Nanobody design against an Arcobacteraceae DUF2958 domain-containing protein

This site asks a binder to cover aromatic and aliphatic side chains, spread over a helix and neighboring strands, while accommodating the acidic residues and the arginine among them. The target is a DUF2958 domain-containing protein from Arcobacteraceae, possibly a single domain of it. Every structure and binding outcome here was predicted, not measured.

Target sequence: MYENFTDEQLKGIPALYAQDGLGEEKTKVYLKVSLRDYIWLITEYNPEEDLFFGFACLGDVEMAELGYISKIELEGIVNEYPVEVEKVDITLKEAKEKWIN

Starting nanobody: EVQLVESGGGVVQPGGSLRLSCAASGFTGIIMVMYWYRQAAGIERELIASIQYAGITNYVDSVKGRFTISRDNSENTMYLQMNSLRAEDTGLYYCTADTAEFDSSGDVIDITYWGQGTLVTVSS

The two are predicted to dock like this:
């Protein structure tokens, strides 16, 4: 079964570059996408390119990084695996402290 | 069953380029992250680059700007384009993959696989 992120989940996520330069104490996270210890923290979204920006921690915590995240590829996991998608209202710094250790 | 096979290593002069490949086969789960490690003689393996499912890449400082990791989703193949090679880049280069797979109980588990390595020699 193939499912996309819902309009409600995507609502209010700012455009790419909208939070550029704010630093992690001011950058807001809007979606937390997780599978076990694999976590994507979504901060920005371009619907025309199906492209997220965010912080991803998959596997090695030392290689966790901000970057572009293909929404279409991420939807591939959401449809096949028990992924949790949660709307959140938290800064990137707080999110990293709470969920990335 | 599950295999990671590196290729593309060789001998090159300083300033030269090589493109390494890591072909992944036999997986039944999702490859969440692929990495390149390298090991010079007498030194512990070091992680040098990673590419995550859905696109994020990362590099250690010593290769940033010179190496580019990429992934062909349709072929389960990862590449490492190495430019401006230096003598200190000499070593055995390994690819690894962290996967998410279902166990017999239906729970998701993480499994890490390693390739055999491909040798890169940078010499004048």
């Amino acid at each position: 079964m193939y499912e996309n992120f819902t309009d409600e989940q995507l609502k209010g996520i700012p455009a790419l570059y909208a939070q550029d330069g704010l630093g992690e104490e001011k950058t807001k996270v809007y979606l937390k996408v997780s599978l076990r210890d694999y976590i994507w923290l979504i901060t920005e979204y371009n619907p025309e390119e199906d492209l997220f920006f965010g912080f991803a921690c998959l596997g090695d915590v030392e290689m966790a990084e901000l970057g572009y995240i293909s929404k279409i590829e991420l939807e591939g996991i959401v449809n096949e695996y028990p992924v949790e998608v949660e709307k959140v209202d938290i800064t990137l710094k707080e999110a990293k402290e709470k969920w990335i250790n | 069953e599950v295999q990671l096979v590196e290729s593309g290593g060789g001998v090159v002069q300083p300033g030269g380029s090589l493109r390494l490949s890591c072909a992944a086969s036999g997986f039944t789960g999702i490859i969440m992250v692929m990495y390149w490690y390298r090991q010079a003689a007498g030194i512990e393996r070091e992680l040098i680059a990673s590419i995550q499912y859905a696109g994020i890449t990362n590099y250690v400082d010593s290769v940033k700007g010179r190496f580019t990791i990429s992934r062909d989703n349709s072929e389960n193949t990862m590449y490492l384009q190495m430019n401006s090679l230096r003598a200190e880049d000499t070593g055995l280069y390994y690819c690894t993959a962290d996967t998410a797979e279902f166990d017999s109980s239906g729970d998701v588990i993480d499994i890490t696989y390693w390739g055999q390595g491909t040798l890169v020699t940078v010499s004048s």

Each variant was made from the best design so far, called the parent. Residues are the binder's unless identified as the target's.

The first variant combined Met32Ile in CDR1 with Tyr53Leu in CDR2. Met32 had rested against target Tyr38, Trp40 and Ile77, while Tyr53 touched target Glu73 and Ile77, hydrogen-bonding to the glutamate's backbone. Binding was predicted to be looser than the parent's. Ile32 touched target Tyr38 and Leu58, and Leu53 met target Trp40 and Ile77 without the hydrogen bond. The smaller pair may have covered the helix less well.

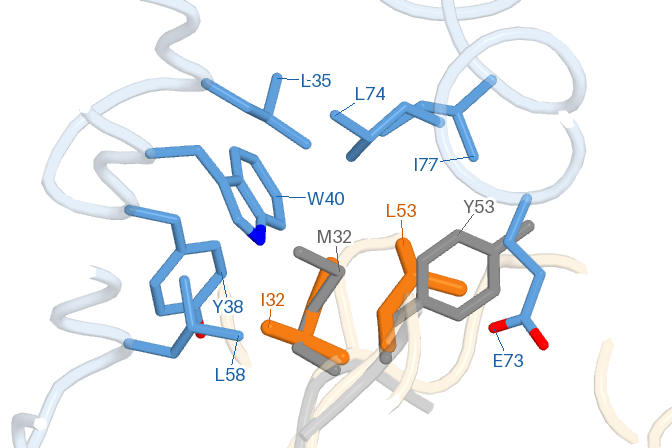
Met32Ile and Tyr53Leu near target Tyr38, Trp40 and Ile77, with old side chains gray, new ones orange and target residues blue. Throughout, dashed lines are the polar contacts of just the one model drawn; the text counts only contacts that most of the models share.

Gln52Val and Ile56Lys changed CDR2. Gln52 had touched target Ala56 and Leu58, bonding to the alanine's backbone, and Ile56 lay across target Glu65, Gly67 and Ile69. Versus the parent, this was predicted to be a far weaker binder. It could not be placed reliably on the target, so no contacts explain the result.

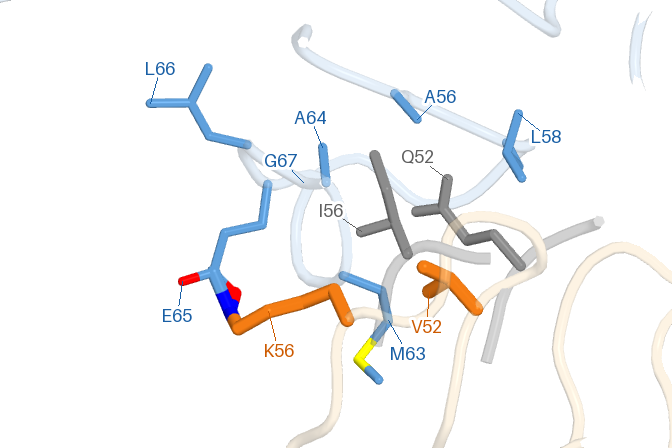
Gln52Val and Ile56Lys beside target Ala56, Leu58 and Glu65.

Thr28Ile, Ile30Tyr and Met32Thr came together in CDR1. Thr28 had no consistent partner, Ile30 touched target Ile77 and Tyr81, and Met32 met target Tyr38, Trp40 and Ile77. The computed verdict was strongly detrimental. The binding geometry was again uncertain, leaving the cause unresolved.

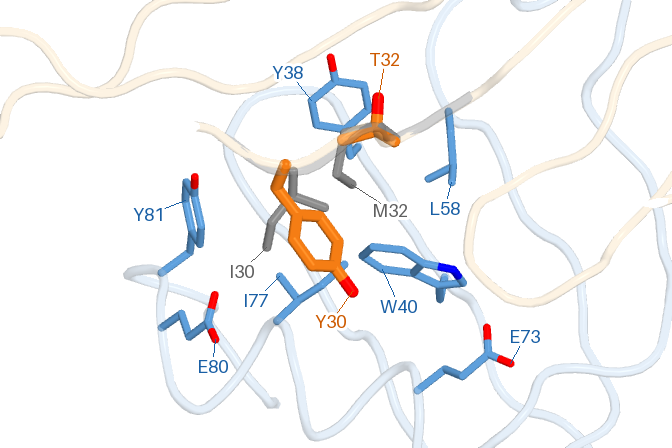
Ile30Tyr and Met32Thr, laid onto the parent's pose, near target Trp40, Ile77 and Tyr81.

Tyr35Phe in CDR1 was paired with Ala100Tyr in CDR3. Tyr35 had hydrogen-bonded to the backbone of target Asp60, and the backbone of Ala100 to target Tyr81. Modelled binding was looser than the parent's. Tyr100 reached target Leu35, Arg36, Tyr38 and Tyr81, but Phe35 made no lasting contact, and CDR2 lost hydrogen bonds to target Glu73. Those losses may have outweighed the added packing.

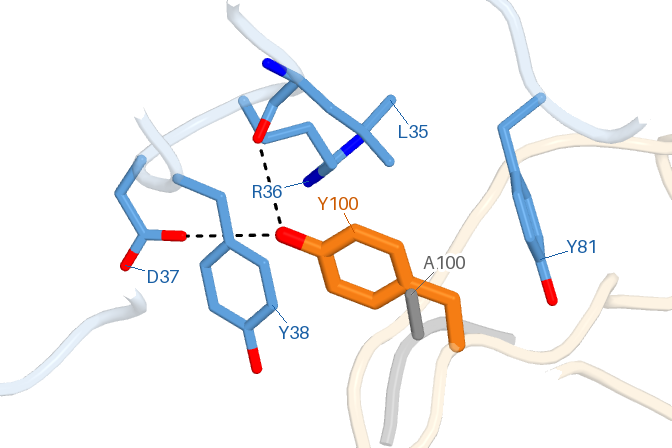
Ala100Tyr among target Leu35, Arg36, Tyr38 and Tyr81.

Ala54Val in CDR2 and Ala100Phe replaced alanines that bonded through their backbones, the former to target Ser70 and Glu73, the latter to target Tyr81. This variant was predicted to be the stronger binder and became the parent. Val54 kept the bond to target Ser70 and nestled among target Trp40, Ile69, Glu73 and Leu74. Phe100 covered target Leu35, Arg36, Tyr38 and Tyr81. Burying more nonpolar surface probably helped, though this comparison could not separate the changes.

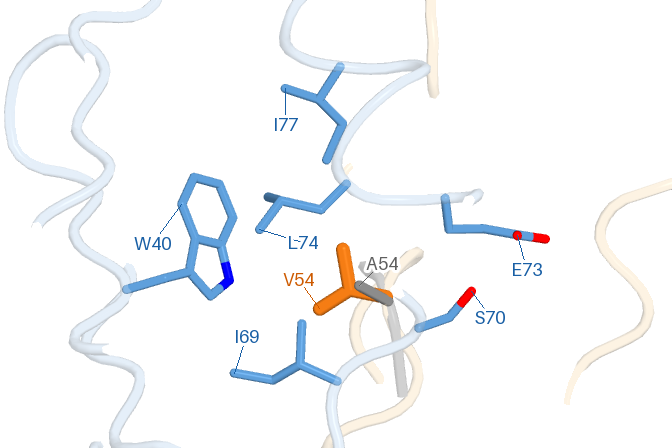
Ala54Val among target Trp40, Ile69, Glu73 and Leu74.

Phe102Tyr added a hydroxyl to a CDR3 ring that lay against target Tyr81 and Pro82. The predicted effect was beneficial, and the change was carried forward. Tyr102 stayed on target Tyr81, left the proline and hydrogen-bonded to the backbone of target Glu80. Carbonyls at the end of a helix often lack partners, which may explain the value of a donor here.

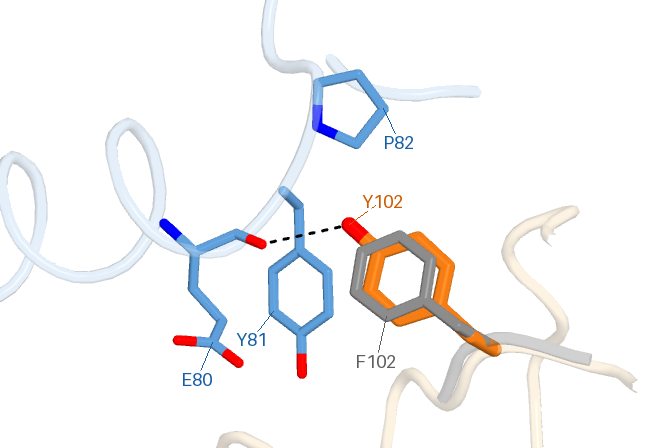
Phe102Tyr beside target Glu80, Tyr81 and Pro82.

Tyr53His and Ile56Lys altered the ring on target Glu73 and Ile77 and the branched chain on target Ala56, Glu65, Gly67 and Ile69. Binding was expected to be far looser than the parent's. His53 hydrogen-bonded to target Glu73, and Lys56 to the backbone of target Glu65, but position 56 no longer touched target Ile69. The new bonds may not have repaid the cost of drawing polar groups out of water.

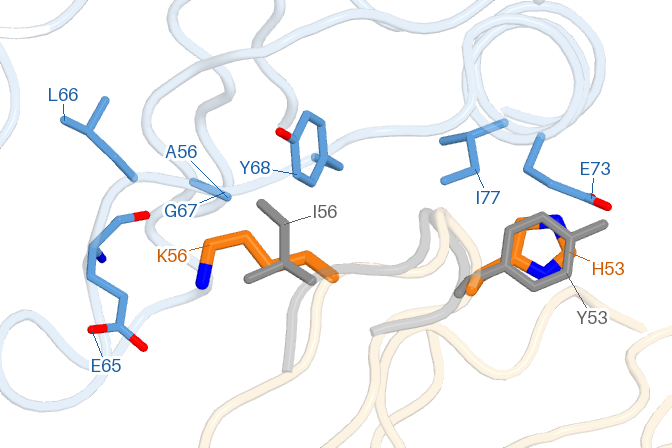
Tyr53His and Ile56Lys near target Glu65, Gly67, Glu73 and Ile77.

Ile30Pro, Ile56Ser and Phe100Leu spanned all three loops. Ile30 had touched target Ile77, Glu80 and Tyr81, Ile56 the strand around target Gly67, and Phe100 target Leu35, Tyr38 and Tyr81. Against the parent, the variant was predicted to bind far more weakly. Pro30 touched only target Tyr81, and positions 30 and 100 lost their backbone bonds to it. Ser56 traded packing for a bond to the backbone of target Tyr68, and Val54 lost its bond to target Ser70. Proline's missing amide hydrogen and serine's small size were both plausible causes.

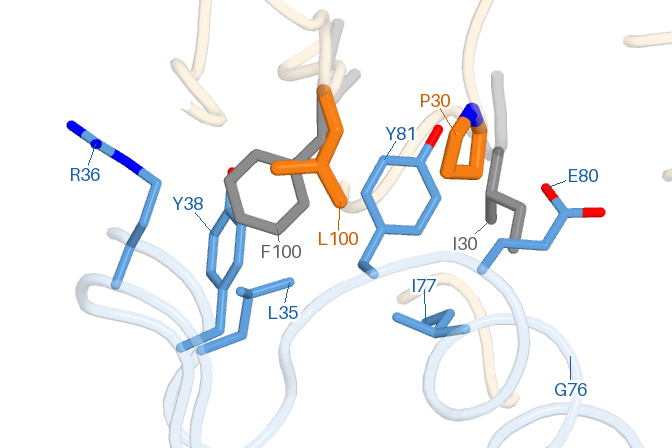
Ile30Pro and Phe100Leu near target Tyr38, Ile77 and Tyr81.

Asp98Phe replaced a CDR3 residue that only grazed target Tyr38. The computed effect was inconsequential, and the parent stayed. Phe98 settled against that tyrosine while Met32 lost contact with it, suggesting an exchange of packing with no net gain.

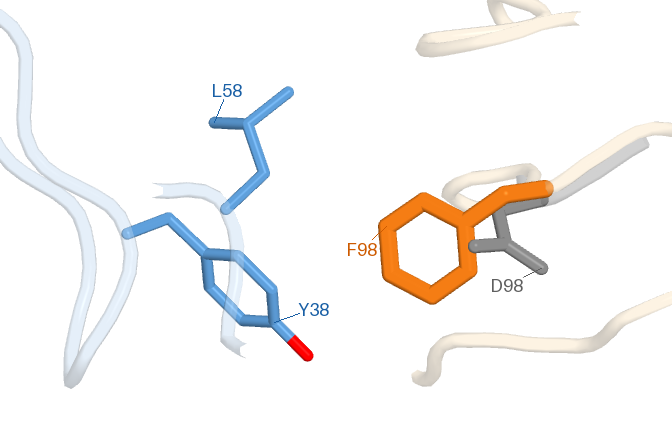
Asp98Phe near target Tyr38 and Leu58.

Gln52Tyr, Ile56Phe and Asn58Leu changed CDR2 residues lying on target Leu58, the strand around target Gly67, and target Met63, respectively. Predicted binding was far looser than the parent's. The replacements still touched those areas, although Val33 lost target Leu58. The contacts explain little, but the larger rings may have fitted the strands poorly.

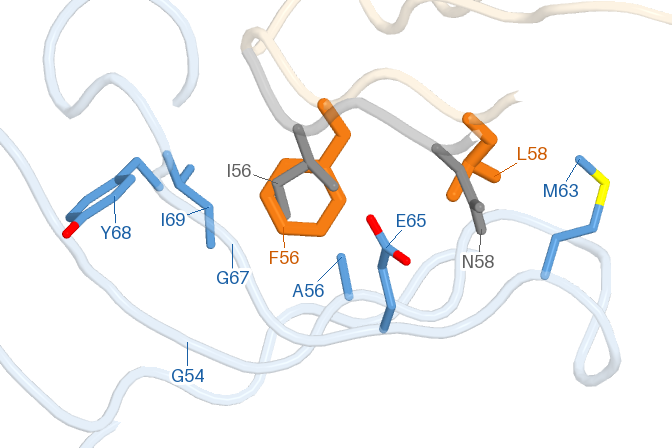
Ile56Phe and Asn58Leu over target Met63, Glu65, Gly67 and Ile69.

Tyr53Asn came with Asp110Met in CDR3. Tyr53 had covered target Glu73 and Ile77, and Asp110 formed a salt bridge with target Arg36. Compared with the parent, this was modelled as the weaker binder. Asn53 bonded to target Glu73 but left the isoleucine, while Met110 touched target Tyr38 and could not pair with the arginine. Either loss could have been responsible.

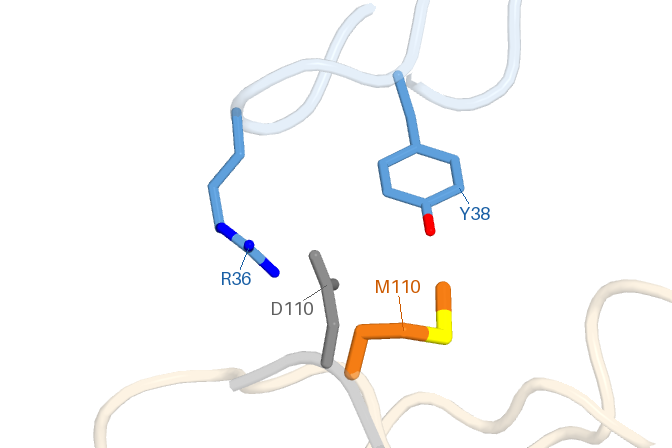
Asp110Met beside target Arg36 and Tyr38.

Ile30Arg and Phe100Leu changed side chains that both touched target Tyr81. The predicted verdict was strongly detrimental. Yet Arg30 kept much of the old packing, formed a salt bridge with target Glu80 and bonded to the backbone of target Gly76, while Leu100 retained the phenylalanine's partners. These contacts do not account for the drop, though partly burying a charge may have been costly.

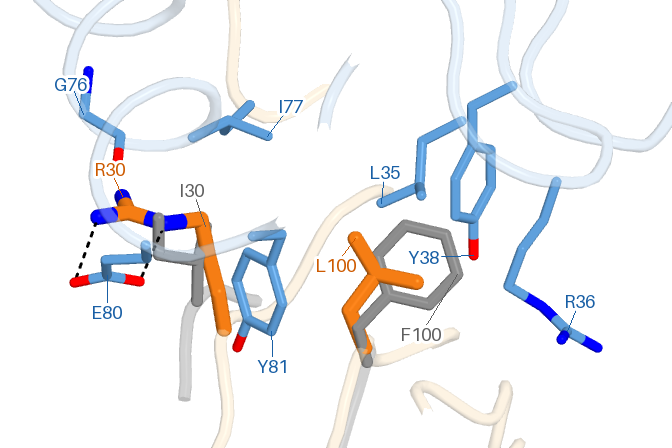
Ile30Arg and Phe100Leu near target Tyr38, Glu80 and Tyr81.

Ser50Phe and Gln52Phe in CDR2 joined Val108Gln in CDR3. Ser50 had brushed target Met63, Gln52 touched target Leu58, and Val108 met target Arg36 and Pro82. Binding was computed to be far looser than the parent's. Both rings reached target Met63, while Leu47 and Asn58 lost it. Gln108 lost target Pro82 and the backbone bond to target Arg36. Crowding around the methionine or a loosened CDR3 could explain this.

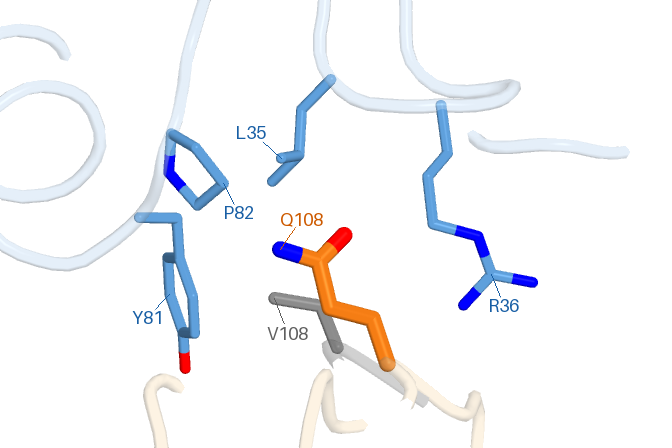
Val108Gln near target Leu35, Arg36 and Pro82.

Gly29Thr added a side chain where CDR1 skimmed target Tyr81. The variant was predicted to bind about as well as the parent and was not kept. Thr29 hydrogen-bonded to that tyrosine, but Ile30 stopped packing against it, so the effects may have cancelled.

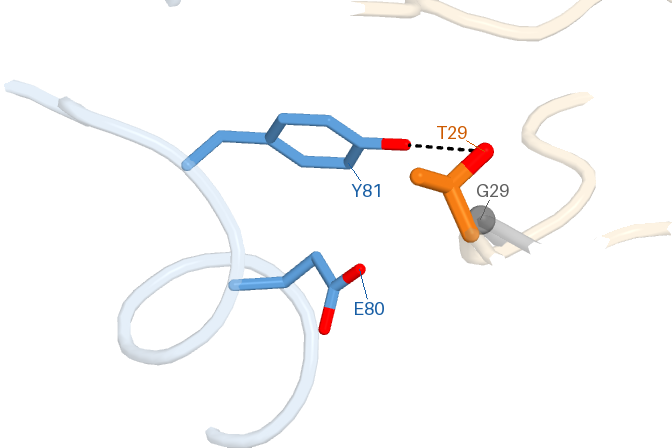
Gly29Thr beside target Glu80 and Tyr81.

Phe100Ala removed the ring lying on target Leu35, Tyr38 and Tyr81. The computed verdict was inconsequential, and Phe100 stayed. Ala100 kept the backbone bond to target Tyr81, while Val108 gained contact with that residue and Asp110 with target Tyr38, perhaps compensating. The ring appeared dispensable, which suggests that Ala54Val supplied the earlier joint gain.

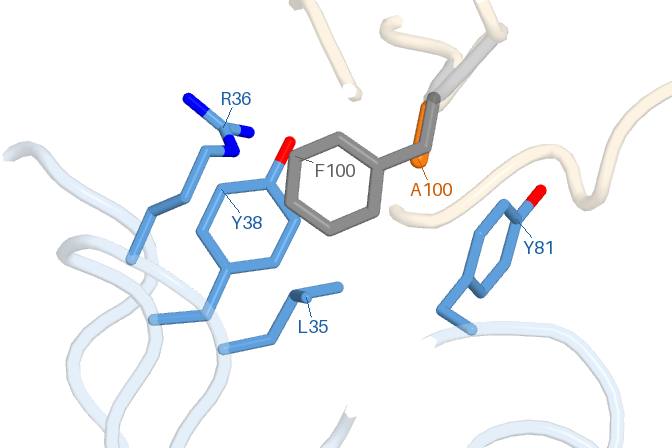
Phe100Ala among target Leu35, Tyr38 and Tyr81.

Met32Trp, Tyr35Asn and Asn58Ala were made together. Met32 had touched target Tyr38, Trp40 and Ile77, Tyr35 no longer had a stable partner, and Asn58 rested on target Met63. Binding was predicted to be tighter than the parent's, and all three changes were kept. Trp32 held the methionine's partners and added target Leu35, Tyr81 and Val83. Asn35 made no consistent contact, and Ala58 touched target Met63 and Glu65. Phe100 lost its bond to target Tyr81, and Tyr102 its packing there. Fuller occupation of a hydrophobic hollow by the indole was a likely reason for the gain, but no variant isolated it.

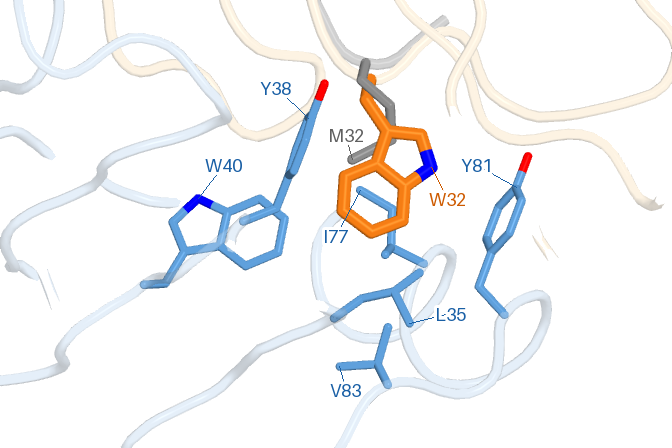
Met32Trp among target Leu35, Tyr38, Trp40, Ile77, Tyr81 and Val83.

The best design therefore carried Met32Trp, Tyr35Asn, Ala54Val, Asn58Ala, Ala100Phe and Phe102Tyr. It was predicted to bind far better than the start, with a confidently modelled interface.

Final nanobody: EVQLVESGGGVVQPGGSLRLSCAASGFTGIIWVMNWYRQAAGIERELIASIQYVGITAYVDSVKGRFTISRDNSENTMYLQMNSLRAEDTGLYYCTADTFEYDSSGDVIDITYWGQGTLVTVSS

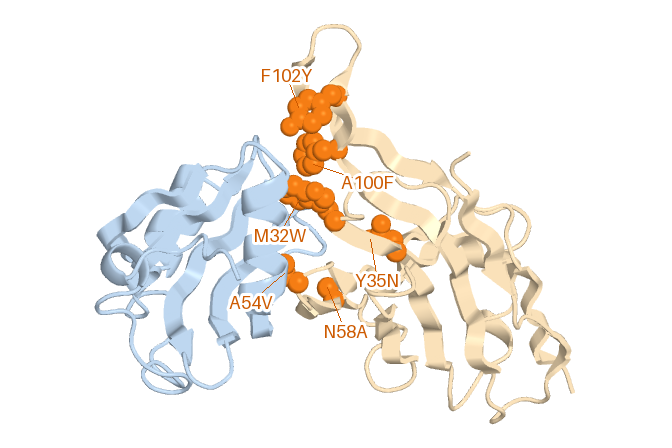
The final complex, with the target pale blue, the binder pale orange and side chains that differ from the start as orange spheres.

The predictions favor nonpolar coverage of the surface around target Trp40, Ile77 and Tyr81. In the best design this came from aliphatic Ile30, aromatic Trp32 and Tyr53, and compact Val54, with Gln52 and Ile56 on the neighboring strands. They also favor a donor at position 102, the only single change that improved on its parent. The backbone bonds from positions 30, 54 and 108 and the salt bridge between Asp110 and target Arg36 look worth preserving, whereas extra bulk at 29, 98 or 100 made little predicted difference.

The predictions disfavor variants with positive charge at 30 or 56, proline or tyrosine at 30, smaller residues at 53, or aromatic rings at 50, 52 or 56. Every variant that replaced Ile30, Gln52 or Ile56 fared far worse, although each carried other changes, so individual blame remains uncertain. New hydrogen bonds or salt bridges were no guarantee of tighter predicted binding.